Substitutions in an antibody Fv designed against UPF0235 protein A2912_02605

Target, the bacterial UPF0235 protein A2912_02605: MDILVKVIPRSSKTEIIEQKENFLKIHLKAAPEKGKANRELINFLANHFKVAKSQIEILKGLTSKNKMIRLIKNQ

Starting Fv: VH: EVKLEESGGGLVQPGRSMKLSCVASGFKKGFGWMNWVRQSPEKGLEWIAQILDPGFKPETYYSDSVKGRFTISRDDSKSSVYLQMKNLRSEDMGIYYCTWDKFLPINWGQGTSVTVSS VL: DVVMTQTPLSLPVSLGDQASISCRSSQSLKSGNGGYLLHWYLQKPGQSPKLLIHRASNRASGVPDRFSGSGSGTDFTLKISRVEAEDLGVYFCSQGLNDPDTFGGGTKLELK

The predicted pose of the binder on its target:
């Protein structure tokens, strides 16, 4: 399952602020530097979807606010 | 299956304007990016502009080489994406492709040729 | 922007030859715990580019198994085990992991 995720880093709270089919807009507390925001995003999505972190892959936008995320679901 | 058809290319004088169109069909529940990519003998394939596909706010992004001169837009009612090109230069000459990009350009149109000549 | 450097620029071959095309990126194309987001396209004369290999080594649908991709990090290779006439054209590597999408300069596979 592929999801477009828009990330707003350096927020006061990590939370989903908008959700549509195949789209999430997410505030992250972490700064964007040195992959911190990406690690926090993966942790948050793993908890939200109740999957392992290894099931979440960034396919596009590694350094961008708009990211294509692949959620690898078990059969 | 997404299918893409470009139009609007042709001969244009330097400094003038031209608008390209791309009609897209076969969209399924949309996610990803619509792009313009150009191909020239000197620079090969270059990404030019990107807009989020229908179903999202139309966020736009541009390469530095065209920023301020080109505008990407879309008309969801016509399933179309446009590239308004202003102040054209000889280095803008090439074949312009419309692409649909989930995370890599999977679907390419056949291209429309832009010739910039005095 | 991520710079994609292809070698050679021109690769003259005879039909039946093995061919090898190199692509180097200015930054790692590793997707966290995933694979490498390096893609290969073939543009036949008069056509638009068509996807051959995605994520370094995965053949696109309908692509013959004589095409194989390999590599990691910043260094990637496309191999054709036995060149056929339909394989002639220009090969491009690309990446989209780090915006914007960028492409290699191309390798023209042509008859001697």
């Amino acid at each position: 399952m592929d999801i477009l995720v828009k990330v707003i880093p350096r927020s006061s709270k990590t939370e989903i602020i908008e959700q549509k089919e195949n789209f999430l807009k997410i505030h992250l507390k972490a700064a964007p530097e040195k992959g911190k925001a990406n690690r926090e995003l993966i942790n948050f999505l793993a908890n939200h979807f109740k999957v392992a972190k290894s099931q979440i892959e960034i396919l596009k936008g590694l350094t961008s606010k708009n990211k294509m995320i692949r959620l690898i679901k078990n059969q | 299956e997404v299918k893409l058809e470009e139009s609007g290319g042709g001969l244009v004088q330097p400094g003038r304007s031209m608008k390209l169109s791309c009609v897209a069909s076969g969209f399924k529940k949309g996610f990803g990016w619509m792009n313009w990519v150009r191909q020239s003998p000197e620079k090969g394939l270059e990404w030019i502009a990107q807009i989020l596909d229908p179903g999202f706010k139309p966020e736009t992004y541009y390469s530095d080489s065209v920023k301020g001169r080109f505008t990407i837009s879309r008309d969801d009612s016509k399933s179309s994406v446009y590239l308004q090109m202003k102040n054209l230069r000889s280095e803008d000459m090439g074949i312009y492709y419309c692409t649909w990009d989930k995370f890599l350009p999977i679907n390419w149109g056949q291209g429309t040729s832009v010739t910039v000549s005095s | 922007d991520v710079v994609m450097t292809q070698t050679p620029l021109s690769l003259p071959v005879s039909l039946g030859d093995q061919a090898s095309i190199s692509c180097r990126s200015s930054q790692s194309l590793k997707s966290g715990n995933g694979g490498y987001l390096l893609h290969w396209y073939l543009q036949k004369p008069g056509q638009s580019p068509k996807l051959l290999i995605h994520r370094a080594s995965n053949r696109a649908s309908g692509v013959p198994d004589r095409f194989s991709g390999s590599g990691s990090g910043t260094d990637f290779t496309l191999k054709i085990s036995r060149v056929e006439a339909e394989d002639l054209g220009v090969y491009f590597c690309s990446q989209g992991l780090n915006d914007p999408d960028t492409f290699g300069g191309g390798t023209k596979l042509e008859l001697k």

The site lay mainly on the target's strands, where nonpolar Leu4, Phe23, Leu59 and Met68 sat among charged Asp2, Lys6, Glu57, Lys60 and Arg70, and extended into the Gly61 to Ser64 loop. Binder residues are marked heavy or light and numbered sequentially along each chain; unmarked residues are the target's. All structures and binding outcomes were computed, and none was measured. Each trial was compared with the reference, the best design up to that point.

Trial 1. The model indicated that heavy Phe31Tyr/Phe103Trp left the interface about as strong as before, so the starting design remained the reference. In CDR-H1, heavy residue 31 moved its packing from Asn22 to Phe23. In CDR-H3, the bulkier heavy Trp103 gave up packing against Leu59 and only grazed Asp2, Met68 and Arg70, with no evident net cost.

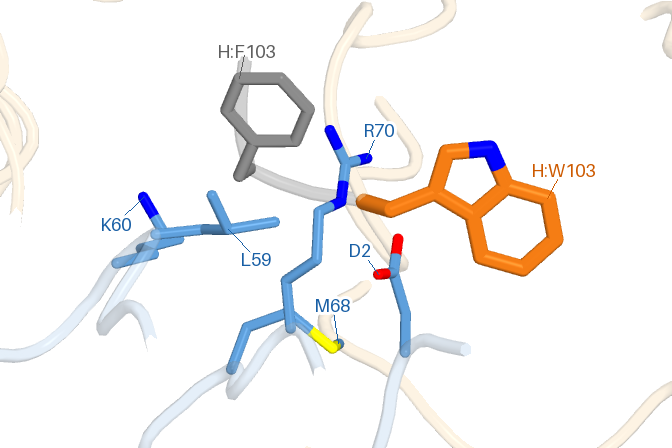
Heavy Phe103Trp, old side chain gray and new orange, with target Asp2, Leu59, Met68 and Arg70 in blue. In every panel, a dashed line is a polar contact in that particular model; some don't hold up in repeat predictions, and the text doesn't count them.

Trial 2. The light Ser31Asn mutant looked equivalent in predicted binding and was not kept. This CDR-L1 residue retained its hydrogen bond to the Ile58 backbone, and the longer amide also reached Glu57. Loss of the salt bridge between heavy Lys102 and Asp2 may have offset the gain.

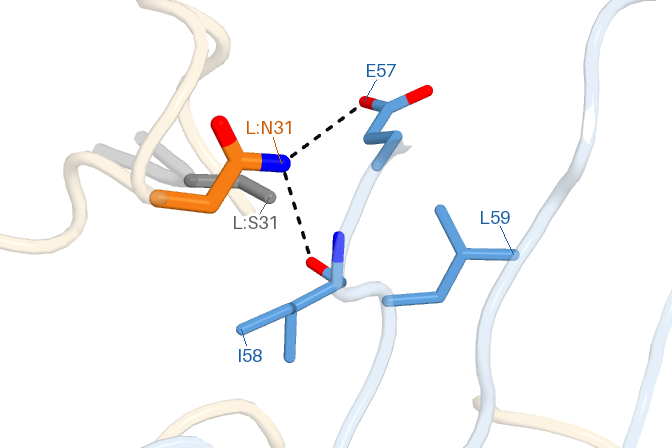
Light Ser31Asn beside target Glu57, Ile58 and Leu59.

Trial 3. For heavy Leu52Arg/light Leu97Ile, predicted binding was far lower, and the pair was discarded. Heavy Leu52 (CDR-H2) had rested against Leu4, while light Leu97 (CDR-L3) had packed against Leu62 and paired with the Gly61 and Leu62 backbone. The mutant could not be placed reliably, leaving its contacts unknown. A charge beside nonpolar Leu4, or a beta branch crowding the paired backbone, could have been responsible.

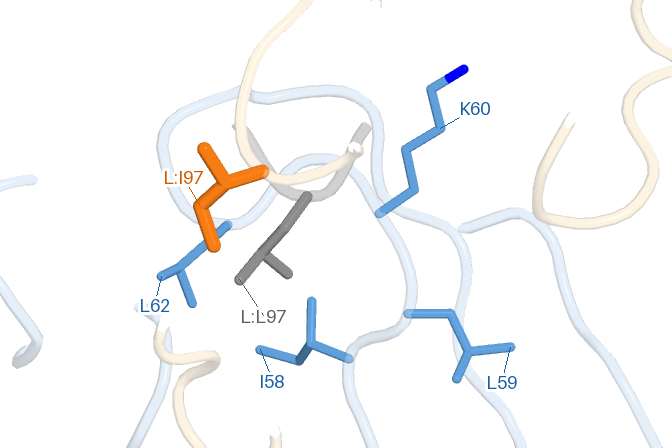
Light Leu97Ile with target Ile58, Leu59, Lys60 and Leu62.

Trial 4. Modeling suggested that, upon heavy Gly55Tyr/Phe56Leu, the binder retained its affinity, and the reference stood. In CDR-H2, heavy Tyr55 packed against Lys20 and Phe23, where glycine had offered almost nothing. Heavy Leu56 kept Phe23 but traded Leu4 for Lys6 and Asn66, so gains and losses may have balanced.

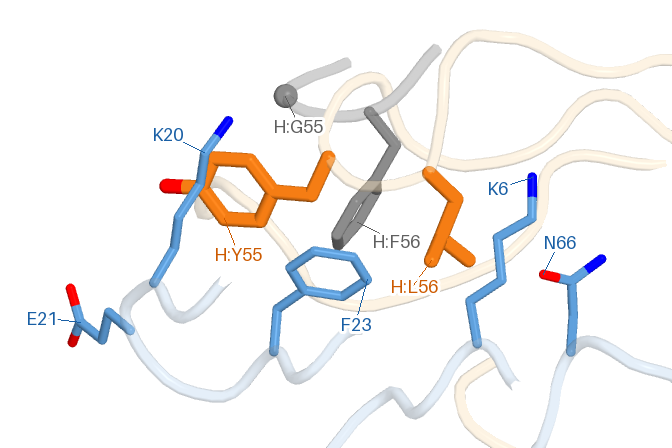
Heavy Gly55Tyr/Phe56Leu near target Lys6, Lys20, Phe23 and Asn66, with the old binder overlaid on the new pose.

Trial 5. According to the model, light Gly32Asn strengthened the interface, and it entered the reference. The CDR-L1 glycine had made no lasting contact. Asparagine packed against Ile42 and Ile58 and hydrogen-bonded to the backbone of Ile56 and Ile58. An amide both donates and accepts hydrogen bonds, which probably suited the exposed backbone of this strand.

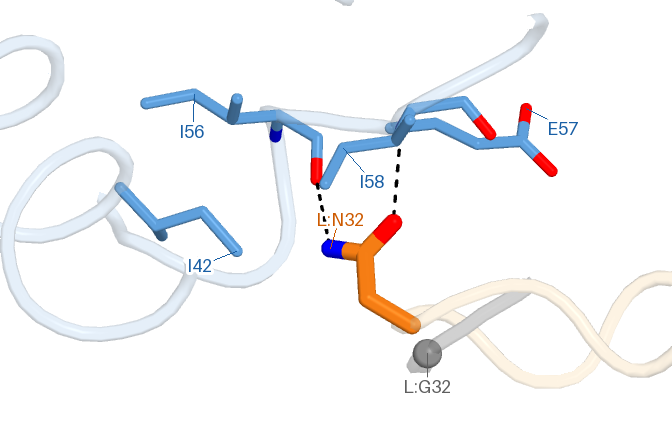
Light Gly32Asn with target Ile42, Ile56, Glu57 and Ile58.

Trial 6. The heavy Gly55Asn/light Gly35Arg mutant looked like an improvement in the predictions and became the reference. Heavy residue 55, previously without stable contact, now hydrogen-bonded to Lys20 and lay against Phe23, and neighbouring heavy Asp53 and heavy Phe56 gained packing. Light Arg35 (CDR-L1) only brushed Glu57, as glycine had, along with Ser54 and Ile72, though its charge may have complemented the glutamate. Neither substitution was tested alone.

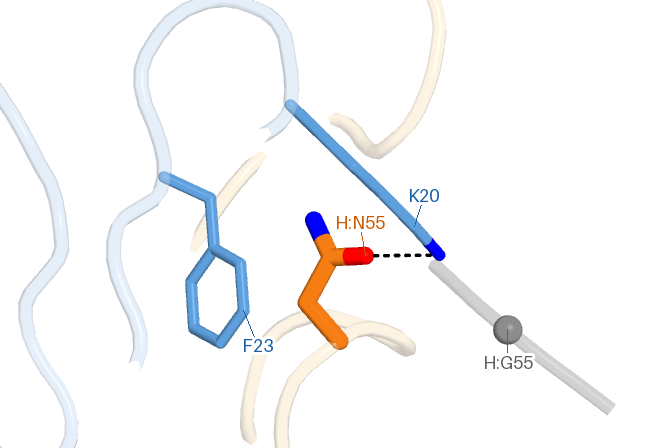
Heavy Gly55Asn near target Lys20 and Phe23, with the old binder overlaid on the new pose.

Trial 7. For light Leu97Met, computed binding was lower, so leucine stayed. Methionine preserved packing and backbone pairing with Leu62 but lost the Ile58 packing and the Gly61 hydrogen bond. Hydrogen bonds from CDR-L1 and CDR-H2 also disappeared. Leucine's shape may have seated the loop better than a flexible, unbranched chain.

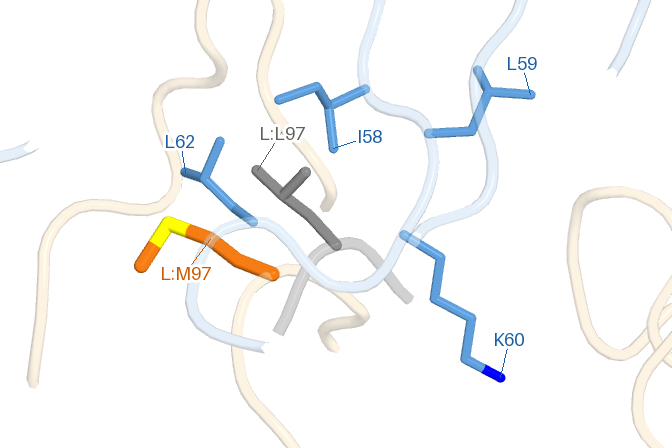
Light Leu97Met beside target Ile58, Leu59, Lys60 and Leu62.

Trial 8. Modeling suggested that heavy Trp33Thr/Phe56Trp cost the binder affinity, and the pair was dropped. Heavy Trp33 (CDR-H1) had spanned Leu4, Lys60, Asn66, Lys67 and Met68, whereas threonine scarcely reached Leu4. Heavy Trp56 held Lys6 and Phe23 but lost Leu4, Val5 and Asn66. Poorer coverage around Leu4, from either change or both, was the likely cause.

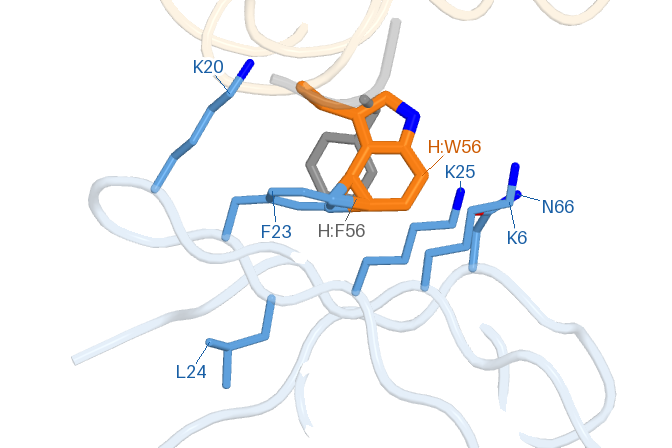
Heavy Phe56Trp near target Lys6, Phe23 and Asn66, with the old binder overlaid on the new pose.

Trial 9. The model indicated that light Arg35Phe weakened the interface, and arginine was retained. Arginine had skimmed Ser54, Glu57 and Ile72, and phenylalanine skimmed only Glu57. Such faint contacts explained little, but removing a positive charge near the glutamate may have mattered. Heavy Trp33 also lost its packing against Leu4.

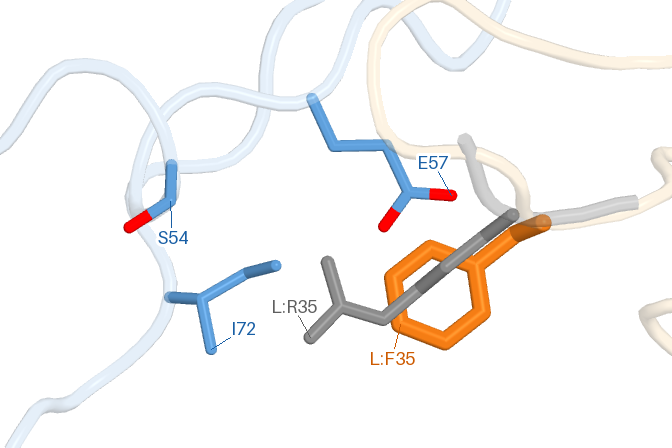
Light Arg35Phe with target Ser54, Glu57 and Ile72.

Trial 10. The heavy Asn55Leu/Asp101Thr mutant appeared level with the reference in the model and was not adopted. Heavy Leu55 stayed against Phe23 and replaced the Lys20 hydrogen bond with packing. Heavy Thr101 (CDR-H3) still lay against Lys60, without the former salt bridge. Neither polar interaction therefore seemed essential when packing remained.

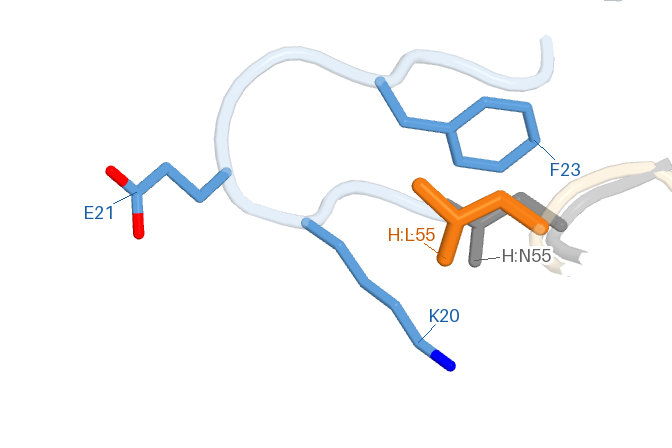
Heavy Asn55Leu beside target Lys20, Glu21 and Phe23.

Trial 11. For light Gly96Thr/Asp101Glu, predicted binding was lower, and the reference was unchanged. Both CDR-L3 positions had held Lys60, light Gly96 by a backbone hydrogen bond and light Asp101 by a salt bridge. Threonine made only glancing contact, and glutamate nothing persistent. Since the charge was conserved, geometry around the lysine probably mattered.

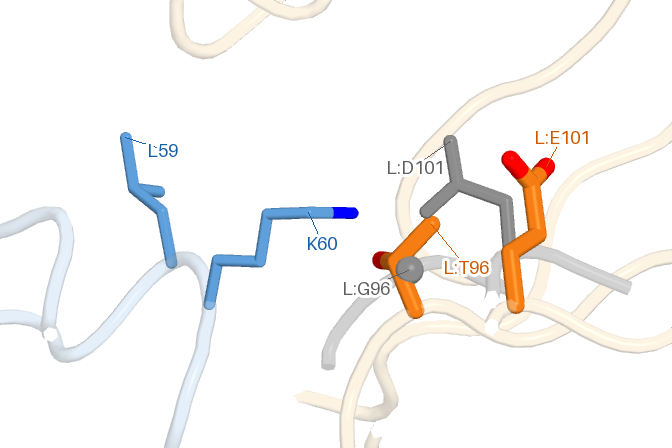
Light Gly96Thr/Asp101Glu with target Leu59 and Lys60.

Trial 12. Modeling suggested a large loss of affinity upon light Ser31Lys/Arg55Gly, which was rejected. Light Lys31 formed a salt bridge with Glu57 in place of the hydrogen bond to the Ile58 backbone. Removing light Arg55 (CDR-L2) eliminated its packing and salt bridge with Glu57, along with a possible repulsion from Arg70. Light Leu97 also lost Ile58 and Gly61. The new ion pair apparently could not compensate for this wider disruption.

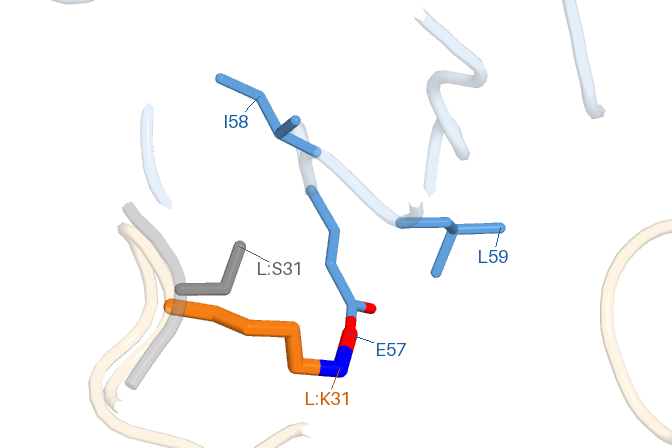
Light Ser31Lys near target Glu57, Ile58 and Leu59.

Trial 13. In the model, heavy Lys102Tyr/light Ser31Asn strengthened the interface, and both were carried forward. Light Asn31 again added a hydrogen bond to Glu57 while holding the Ile58 backbone. Heavy Tyr102, like the lysine, hardly met the target, but its CDR-H3 neighbours gained packing against Met68 and Ile69. Light Ser31Asn alone had been neutral on the starting design, so the gain could reflect the tyrosine, the intervening substitutions or their combination with light Asn31.

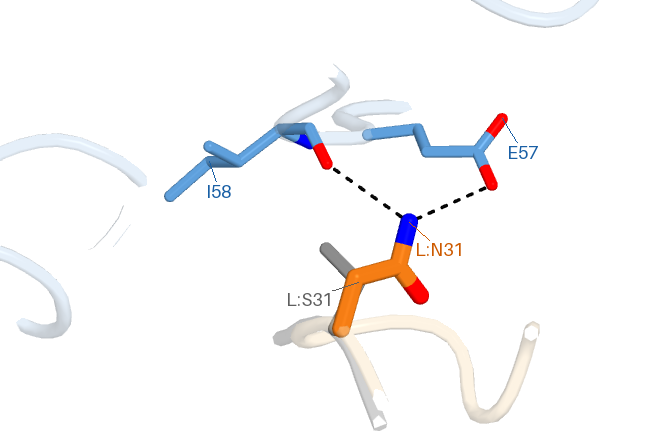
Light Ser31Asn with target Glu57 and Ile58.

Trial 14. The heavy Ile106Asn/light Asn98Gln mutant looked like a large step backward in predicted binding and was set aside. Heavy residue 106 (CDR-H3) had no stable target contact in either form, and light residue 98 (CDR-L3) stayed at the fringe near Thr63. Direct contacts did not explain the result. Heavy Asp101 and heavy Phe103 lost packing, however, hinting at an altered CDR-H3 conformation.

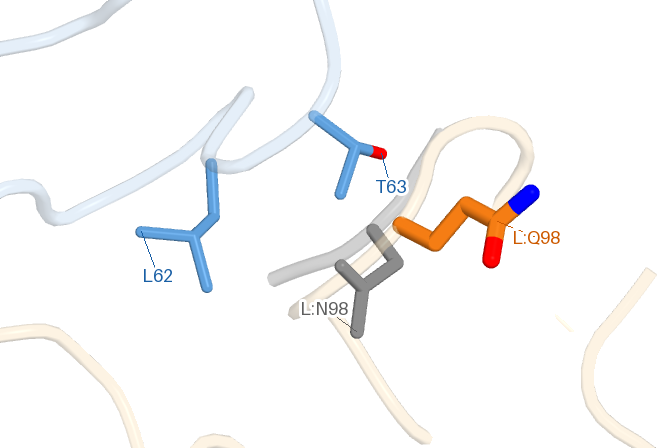
Light Asn98Gln beside target Leu62 and Thr63.

Trial 15. For heavy Leu104Thr/light Gly96Ile, computed binding was steady, and the reference stood. Heavy residue 104 (CDR-H3) lost only a marginal contact with Arg70. Light Ile96 kept the backbone hydrogen bond to Lys60. This tolerance of a branched side chain pointed to light Asp101Glu as the likelier liability in trial 11, without proving it.

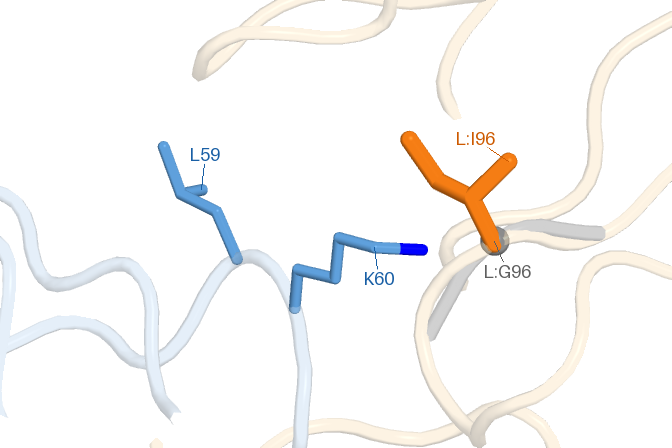
Light Gly96Ile with target Leu59 and Lys60.

Trial 16. Modeling suggested that the binder retained its affinity upon light Asn33Ser, which was not adopted. The shorter CDR-L1 side chain still packed against Glu57 but no longer hydrogen-bonded to the Ser54 backbone, so that bond appeared dispensable.

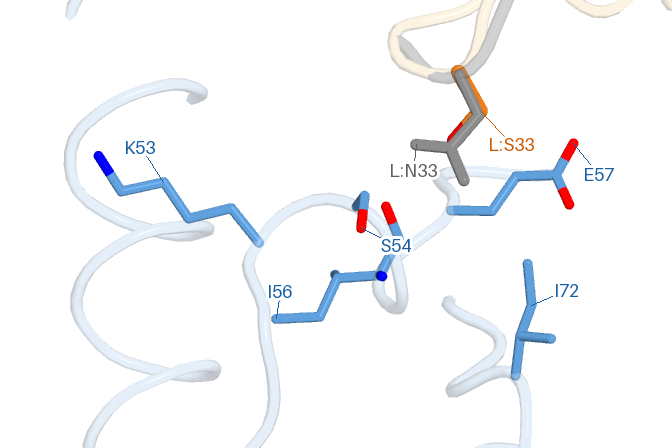
Light Asn33Ser near target Ser54, Ile56 and Glu57.

The best design came from trial 13 and carried heavy Gly55Asn/Lys102Tyr and light Ser31Asn/Gly32Asn/Gly35Arg. Its interface was confidently modeled, and its predicted binding was far better than that of the starting Fv.

Final Fv: VH: EVKLEESGGGLVQPGRSMKLSCVASGFKKGFGWMNWVRQSPEKGLEWIAQILDPNFKPETYYSDSVKGRFTISRDDSKSSVYLQMKNLRSEDMGIYYCTWDYFLPINWGQGTSVTVSS VL: DVVMTQTPLSLPVSLGDQASISCRSSQSLKNNNGRYLLHWYLQKPGQSPKLLIHRASNRASGVPDRFSGSGSGTDFTLKISRVEAEDLGVYFCSQGLNDPDTFGGGTKLELK

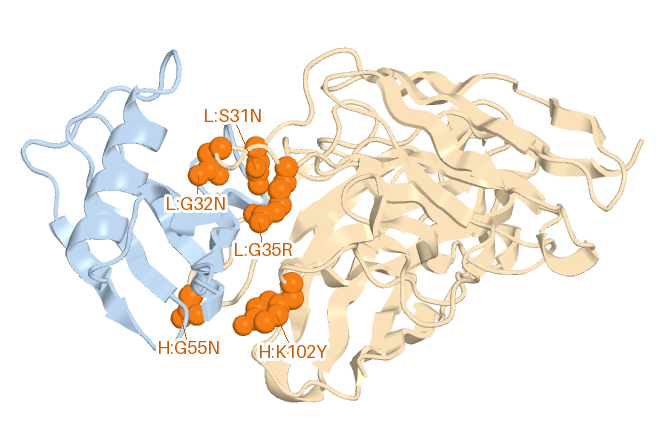
The final complex, with the target pale blue, the binder pale orange and side chains that differ from the start as orange spheres.

The predictions favored nonpolar cover over the Leu4, Phe23, Leu59 and Met68 surface, supplied by heavy Trp33, heavy Phe56 and heavy Phe103, although leucine at heavy 56 and tryptophan at heavy 103 were tolerated in paired substitutions. Heavy 55 accepted polar or nonpolar side chains that reached Lys20 and Phe23. Along Ile56 to Ile58, the predictions favored compact hydrogen-bonding residues at light 31 and light 32, with light Asn32 the only gain isolated to one substitution. Arginine was preferred to phenylalanine at light 35 and formed a salt bridge with Glu57 in the final model. Around Lys60 and the following loop, the favored arrangement combined backbone hydrogen bonds from light Gly96 and light Leu97 with the short acids light Asp99 and light Asp101.

The predictions disfavored replacing light Leu97, even with methionine. On the less certain evidence of paired substitutions, they also argued against shrinking heavy Trp33, charging heavy Leu52, lengthening light Asp101, combining light Lys31 with removal of light Arg55, and treating heavy Ile106 and light Asn98 as free to change because they made little contact with the target.